# Side-chain replacements in a nanobody against a MoaD family protein

The target is a MoaD family protein from Thermoprotei, possibly a single domain of it.

Target sequence: MNRSVKVKIKVYMTLPETLGWKEKIIELPRDKSTFRDLLDKLEDIKKIKDDLEKKGWRLIILVNGKHIEFLNGMDTVLNDGDEIAIFPPAAGG

Starting nanobody: QVQLQESGGGLVQAGGSLRLSCAVSGITLSNYYVYWYRQAPGKQRELVAIIMSDGMPDYADSAKGRFTISRDNTKNTVYLQMDNLKPEDTAVYYCNADSSGGNYWGQGTQVTVSS

Backbone model:
């Protein structure tokens, strides 16, 4: 019986240069395995997300290719083997 | 000056179709993620569809299979084709263009689906 879940996080476009990493694997307890719980282990992403939201902008977050806002947002439950893709806001202009 | 203008709303019988447009000036829309939201009276605004700057779309479960988001870069316009409409789709529909350089909202267009 697996008491934890492992999720893979990949960051894209300009984010790797800002963060200093492209990919991480994070292990979460099965009973604390929401996207919110994941962000509590990723202080750098959490800070960027919070700073952008103060300006009215947001990261794009996909869980297995599905935009997180079509799931349960921050309360989306993650499963073992899930892949999270994080993109910056569009460039604009 | 940036302007987003929704159009194409109206009254339609259940089972019918509407095509909403979000025509944009003052920005190059292909450099933005574009969202369609809707808000029914007394309810929270909900995300219906997104098209990313690379053209990749995604949808709420309530819209999947019935709604199609698309973009025409030559007209600087995003569309929401809504088929098989239901009374539950009645709402004001808003487009939102979002980027690190700006976040812009239209004024909304009313969609009313009668039974």
């Amino acid at each position: 019986m697996n008491r934890s879940v492992k999720v893979k996080i990949k960051v894209y476009m300009t984010l790797p240069e800002t963060l200093g990493w492209k990919e991480k694997i994070i292990e979460l307890p099965r009973d604390k395995s929401t996207f919110r719980d994941l962000l509590d282990k990723l202080e750098d992403i959490k800070k960027i997300k919070d700073d952008l939201e103060k300006k009215g902008w947001r990261l794009i977050i996909l869980v297995n290719g599905k935009h997180i806002e079509f799931l349960n947002g921050m309360d989306t439950v993650l499963n073992d083997g899930d892949e999270i893709a994080i993109f910056p806001p569009a460039a604009g202009g | 000056q940036v302007q987003l203008q929704e159009s194409g709303g109206g009254l339609v019988q259940a089972g019918g179709s509407l095509r909403l447009s979000c025509a944009v000036s003052g920005i190059t829309l292909s450099n933005y993620y574009v969202y369609w939201y809707r808000q029914a009276p007394g309810k929270q605004r909900e995300l219906v569809a997104i098209i990313m700057s690379d053209g990749m779309p995604d949808y709420a479960d309530s819209a999947k299979g019935r709604f199609t988001i698309s973009r025409d870069n030559t007209k600087n316009t995003v569309y929401l084709q809504m088929d098989n409409l239901k009374p539950e789709d009645t709402a004001v529909y808003y487009c939102n263009a979002d980027s690190s350089g700006g976040n812009y909202w239209g004024q909304g267009t009313q969609v009313t689906v009668s039974s």

The target site comprises helix residues L52, E69 and F70, strand residues I60, L62 and F87, loop residues G56 to R58 and G65 to H67, and the C-terminal tail, P88 to G93. Numbering is sequential along each chain, with no antibody scheme.

Every structure and every outcome described here is a computational prediction, not a measurement.

Each variant changes the binder and is compared with the reference, the best design so far. Its replacements are kept only if it improves on that design. The first reference is the starting nanobody, which has no reliable binding pose.

## Y32->P/D58->I

What do proline in CDR1 and isoleucine in CDR2 do?

Result: The pair is predicted to be deleterious. Proline restricts the backbone and isoleucine removes a charge, but neither design docks reliably, so contacts cannot explain the difference.

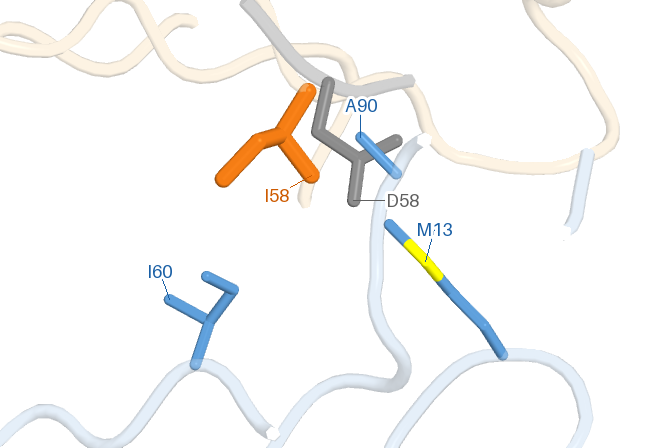
Binder D58->I near target M13, I60 and A90, with the old binder laid onto the new pose (old side chain gray, new orange, target residues blue). Only one of the repeated predictions is pictured each time, with dashes for its possible hydrogen bonds; the text goes by what most predictions agree on, which may be fewer bonds.

## D98->N/N103->D

What happens when an acid and an amide trade places in CDR3?

Result: The exchange is predicted to be beneficial and becomes the reference. A defined pose emerges. Binder N98 hydrogen-bonds to the backbone of target G56 and lies against target R58, which forms a salt bridge with binder D103. Asparagine can donate a hydrogen bond where aspartate cannot, and the relocated charge complements the arginine, so both may contribute.

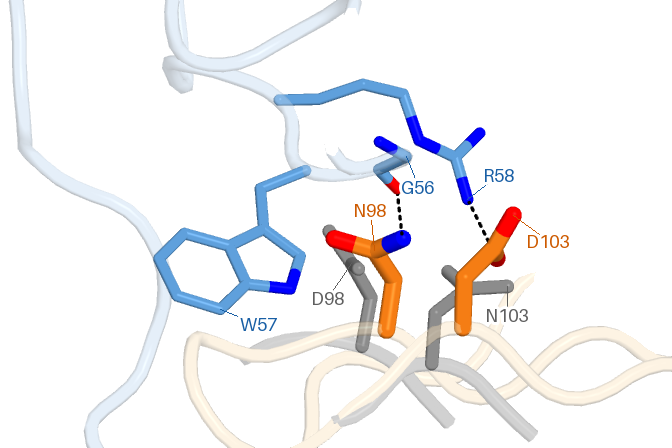
Binder D98->N/N103->D with target G56, W57 and R58.

## Y35->M/S99->N

How do methionine in CDR1 and asparagine in CDR3 fare?

Result: The predicted effect is deleterious, and the pose becomes uncertain. In the reference, binder Y35 rests against target R58, while binder S99 touches target A90 and hydrogen-bonds through its backbone to target W57. Methionine may support the arginine less well than a flat ring, or asparagine may crowd the tail.

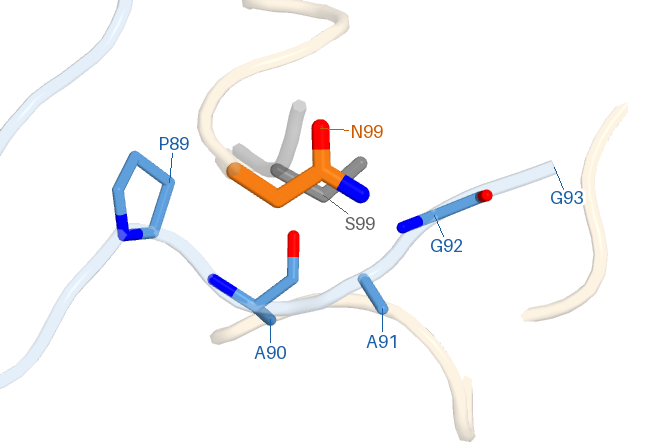
Binder S99->N near target P89 to G93, with the variant laid onto the earlier design's pose.

## N31->D/D103->N

What follows from moving a negative charge from CDR3 to CDR1?

Result: The move is predicted to be deleterious. No dependable pose remains. Neutral N103 cannot keep the salt bridge to target R58, and binder position 31, which lies against target G92, gains a charge near the target's acidic C-terminus. Either could be responsible.

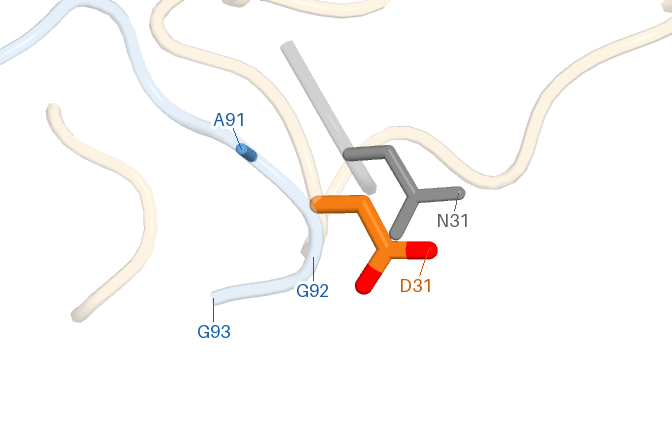
Binder N31->D with target A91, G92 and G93.

## I50->E/S100->P

How does the binder respond to glutamate in CDR2 and proline in CDR3?

Result: This variant is predicted to be strongly deleterious, with no settled pose. Binder I50 contacts target F70, a nonpolar surface poorly suited to a charge. Binder S100 pairs backbone to backbone with target A90 and also hydrogen-bonds to the main chain of A90 and G92. Proline has neither a backbone NH nor a hydroxyl, so it probably disrupts this hold.

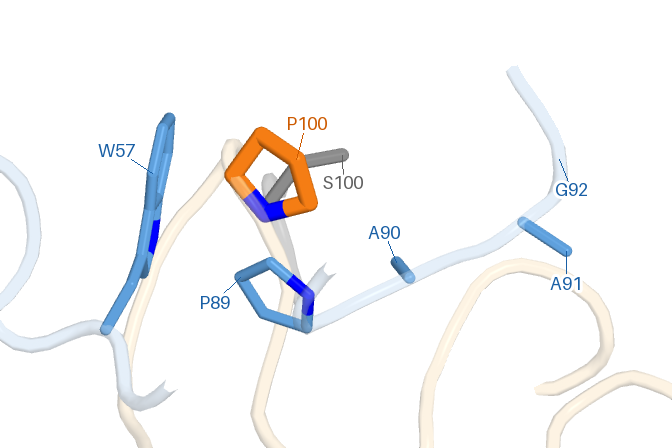
Binder S100->P with target W57 and P89 to G92.

## N98->Y/G102->D

What is the effect of larger side chains at these CDR3 positions?

Result: A strongly deleterious effect is predicted. Docking becomes unreliable. Tyrosine removes the compact amide with which binder N98 reaches the backbone of target G56. Binder G102 only grazes target W57, but a side chain there could crowd the ring or restrict the loop.

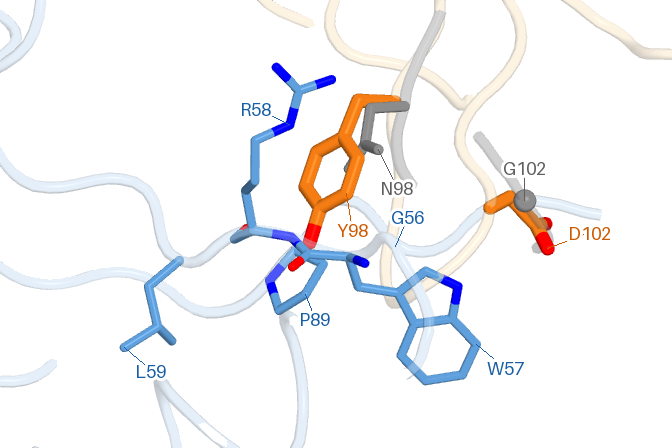
Binder N98->Y/G102->D near target G56 to L59 and P89, with the variant laid onto the earlier design's pose.

## D54->A/S100->N

What comes of alanine in CDR2 with asparagine in CDR3?

Result: These replacements are predicted to be beneficial, and both enter the reference. Binder N100 keeps the backbone pairing with target A90 and a hydrogen bond to G92, gives up serine's additional bond to A90, and now reaches target W57. Binder Y33 gains contact with target P89 and a hydrogen bond to the P88 backbone, while binder N98 adds one to the target R58 backbone. Position 54 has no lasting contact either way, making position 100 the likelier, though unproven, cause.

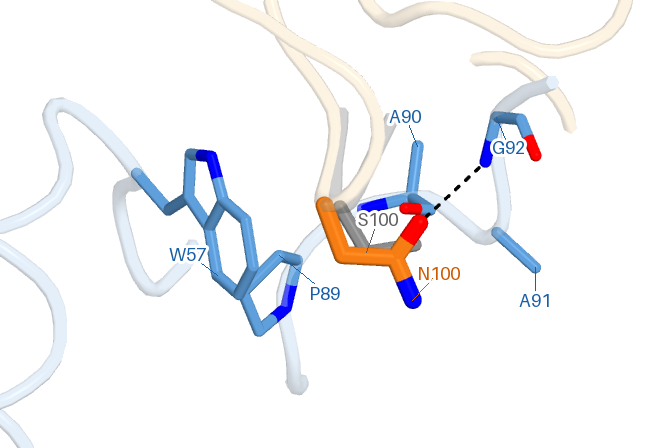
Binder S100->N with target W57 and P89 to G92.

## I27->T/D103->E

How do threonine in CDR1 and a longer acid in CDR3 compare with the reference?

Result: They are predicted to be strongly deleterious, leaving the pose unresolved. Glutamate keeps the charge of binder D103, but its extra length may misplace the salt bridge to target R58. Binder I27 has no consistent target contact, so any effect there is probably indirect.

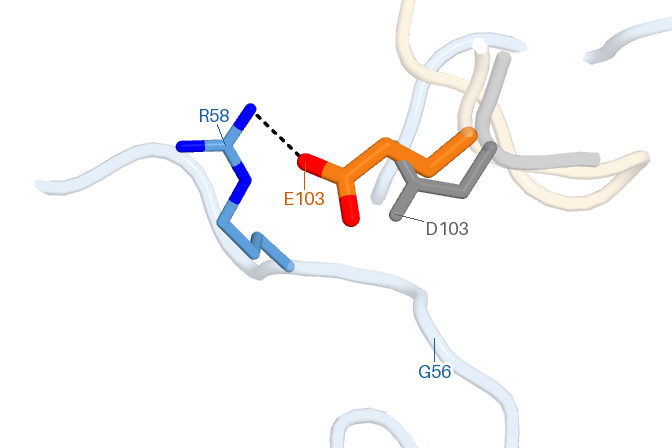
Binder D103->E with target G56 and R58.

## Y35->W/S99->R

What do tryptophan in CDR1 and arginine in CDR3 bring?

Result: The prediction is strongly deleterious, with no trustworthy pose. Binder Y35 sits against target R58 and binder S99 against target A90. Both replacements add bulk where the chains already meet, and the new arginine could also repel target R58.

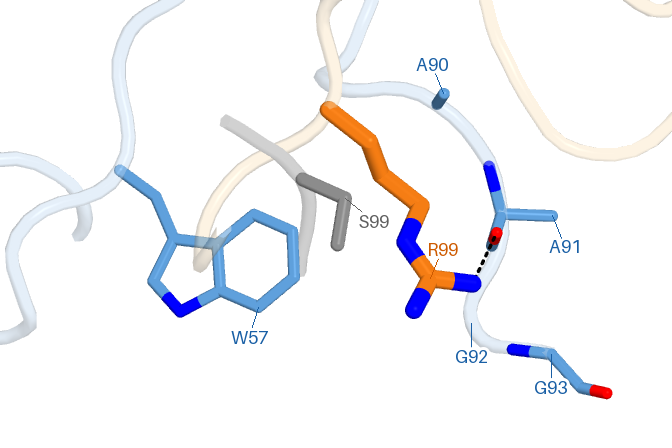
Binder S99->R with target W57 and A90 to G93.

## I50->T/G101->N

What changes with threonine in CDR2 and asparagine in CDR3?

Result: The combination is predicted to be deleterious, although a pose persists. Binder T50 still meets target F70. Binder position 101 goes from brushing target W57 to lying against G92, while binder Y37 and N100 gain contact with target E69 and P89, respectively. However, binder Y33 loses its hold on target P88 and P89, and binder D58 loses its hydrogen bond to the target H67 backbone. These losses seem to outweigh the gains.

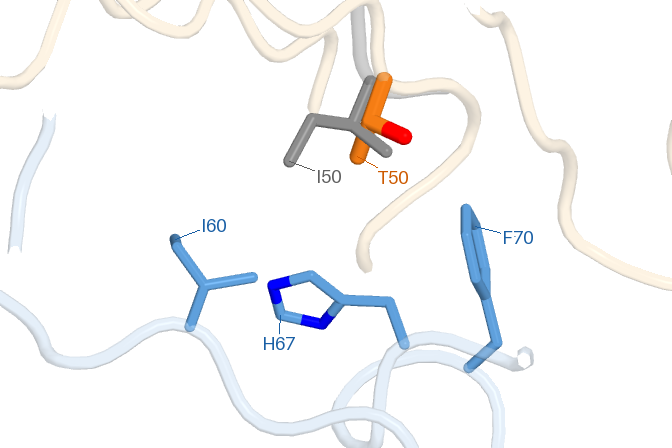
Binder I50->T with target I60, H67 and F70.

## N98->E/S99->N

What happens with glutamate and asparagine side by side in CDR3?

Result: This pairing is predicted to be strongly deleterious and cannot be placed reliably. Binder N98 hydrogen-bonds to the backbone of target G56 and R58. Glutamate is longer and cannot donate to a carbonyl, which may matter more than its attraction to arginine. Binder N99 again adds bulk beside target A90.

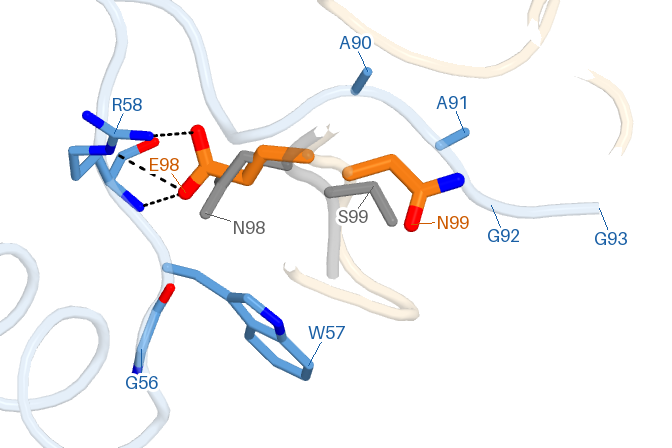
Binder N98->E/S99->N with target G56 to R58 and A90 to G93.

## N31->S/N96->Y

How does the design fare with serine in CDR1 and tyrosine in CDR3?

Result: The variant is predicted to be strongly deleterious, and its pose is undefined. Binder N96 hydrogen-bonds to target R58, and a large ring may displace that arginine. Serine also offers less surface than binder N31 to target G92.

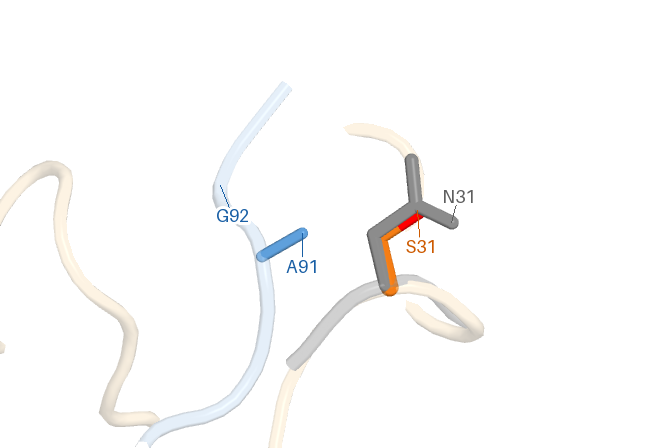
Binder N31->S with target A91 and G92.

## N98->D/N100->M

What do aspartate and methionine do in place of these CDR3 amides?

Result: Together they are predicted to be strongly deleterious. No clear pose survives. Aspartate matches binder N98 in size but lacks its donor group for the target backbone at G56 and R58. Methionine could still touch target W57, but lacks the amide of binder N100, which bonds to target G92. Their effects cannot be separated.

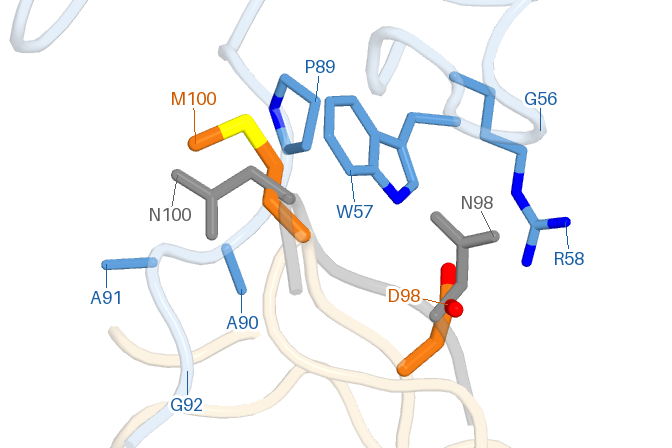
Binder N98->D/N100->M with target G56 to R58 and P89 to G92.

## D58->L/N98->T

What is the outcome of leucine in CDR2 with threonine in CDR3?

Result: The predicted outcome is strongly deleterious, without a credible pose. Binder D58 forms a salt bridge with target K66, hydrogen-bonds to the H67 backbone and touches F70. Leucine could preserve only the nonpolar contact. Threonine at binder position 98 may be too short to reach the target backbone as asparagine does.

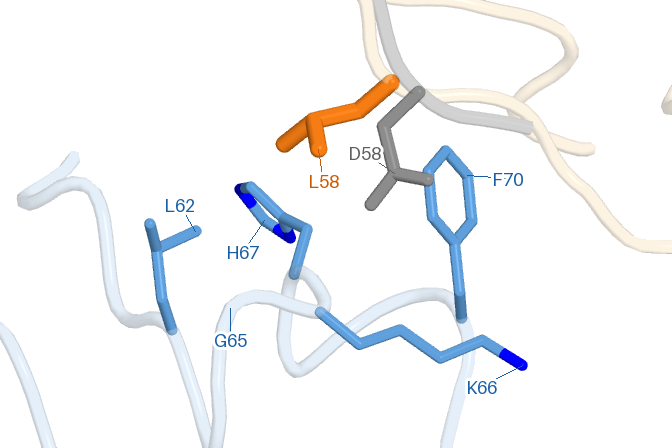
Binder D58->L with target L62, G65, K66, H67 and F70.

## Y35->F/N96->W

How do phenylalanine in CDR1 and tryptophan in CDR3 affect the design?

Result: Their joint effect is predicted to be strongly deleterious, and docking is uncertain. Binder Y35 and N96 both meet target R58. Phenylalanine removes only a hydroxyl, whereas tryptophan replaces a small hydrogen-bonding partner with a bulky ring. Crowding at position 96 would fit the tyrosine variant too.

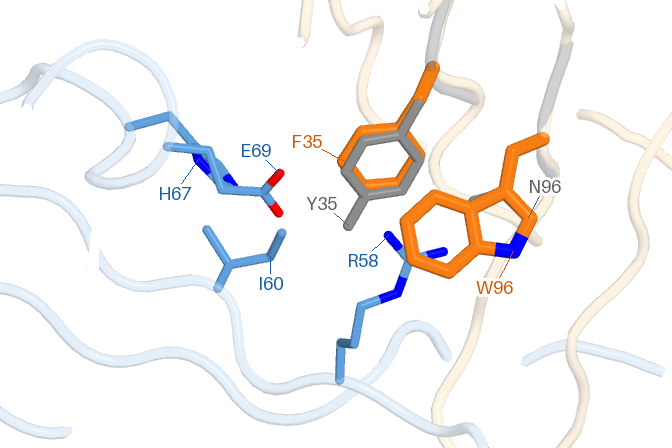
Binder Y35->F/N96->W near target R58, I60, H67 and E69, with the variant laid onto the earlier design's pose.

## Y33->R/D103->G

What follows from arginine in CDR1 and glycine in CDR3?

Result: These changes are predicted to be strongly deleterious. The binder has no consistent placement. Binder Y33 covers target I60, P89 and A90 and hydrogen-bonds to the P88 backbone, a largely nonpolar patch that probably suits arginine poorly. Glycine also removes the salt bridge to target R58.

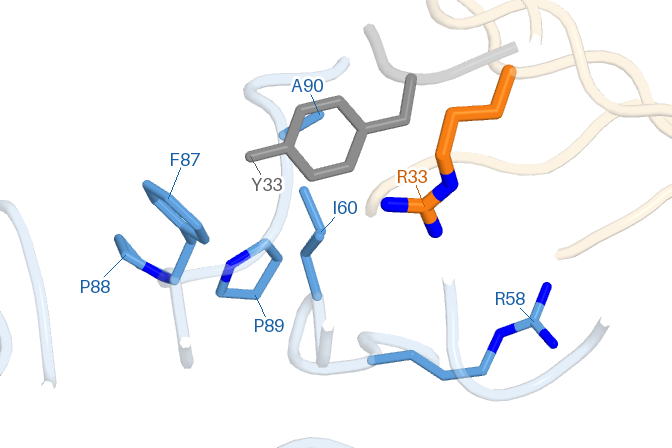
Binder Y33->R with target R58, I60 and F87 to A90.

## P57->T/N100->Y

What results from threonine in CDR2 and tyrosine in CDR3?

Result: The pair is predicted to be strongly beneficial and becomes the reference. Binder Y100 keeps the backbone pairing with target A90 and, although the bond to G92 goes, fits against target L52, W57 and P89. A broad ring plausibly fills this hydrophobic patch better than an amide. Binder T28 gains a backbone pairing with target G93, and binder Y32 settles against that glycine. Binder position 57 makes no sustained contact before or after, though removing its proline could help indirectly.

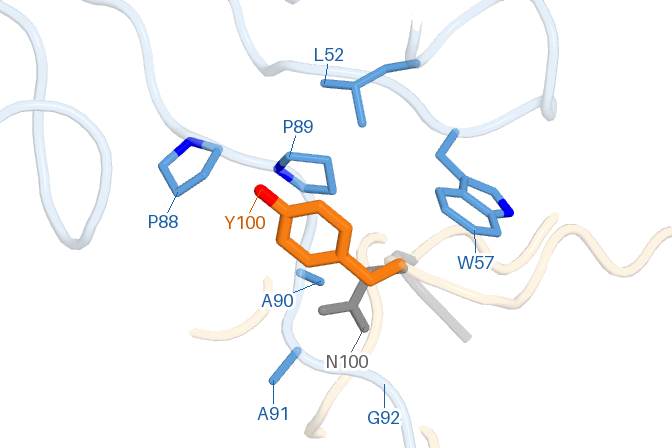
Binder N100->Y with target L52, W57 and P88 to G92.

## I27->T/Y32->H

What do threonine and histidine do together in CDR1?

Result: They are predicted to be deleterious. Binder position 27 skims target G93 either way. Binder H32 still touches target G92 but loses tyrosine's contact and hydrogen bond with G93. Binder T28 also loses its pairing with G93, while binder N31 gains a hydrogen bond to the G92 backbone. The smaller ring appears to hold the tail's tip less well.

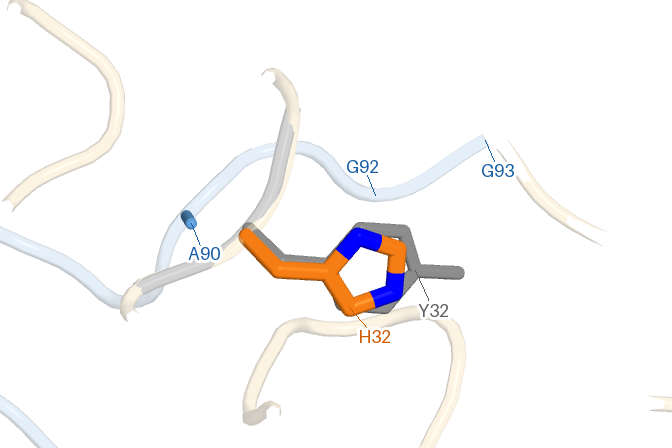
Binder Y32->H with target A90, G92 and G93.

## The final design and what the target favors

The best design is the P57->T/N100->Y variant, which carries D54->A/P57->T/D98->N/S100->Y/N103->D relative to the start. It is predicted to be far better than the starting nanobody, with a confidently modelled interface.

Final sequence: QVQLQESGGGLVQAGGSLRLSCAVSGITLSNYYVYWYRQAPGKQRELVAIIMSAGMTDYADSAKGRFTISRDNTKNTVYLQMDNLKPEDTAVYYCNANSYGGDYWGQGTQVTVSS

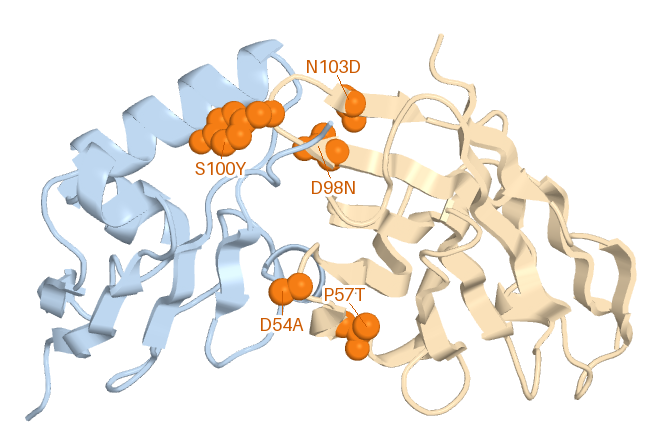
The whole final complex, with the target pale blue, the binder pale orange and side chains that differ from the start as orange spheres.

Because replacements come in pairs, individual preferences are inferences. Around target R58, the predictions favor a short acid at binder position 103, compact amides at 96 and 98, and tyrosine at 35, with framework Y37 hydrogen-bonding to target R58 and E69.

Along the target's tail, they favor tyrosines: binder Y100 against target L52, W57 and P89, Y33 over I60, P89 and A90, and Y32 beside G92 and G93. The binder backbone at 28, 31 and 100 pairs with the tail, and position 99 appears best kept small.

Around target F70 and I60, they favor nonpolar side chains, supplied by binder L47, I50, M52 and A60. Binder acids D58 and D61 complement target K66.

The predictions argue against bulk at binder positions 96 and 99, replacing N98 or D103 even with close relatives, proline at 100, charge at 33 or 50, and trading away the acid at 58.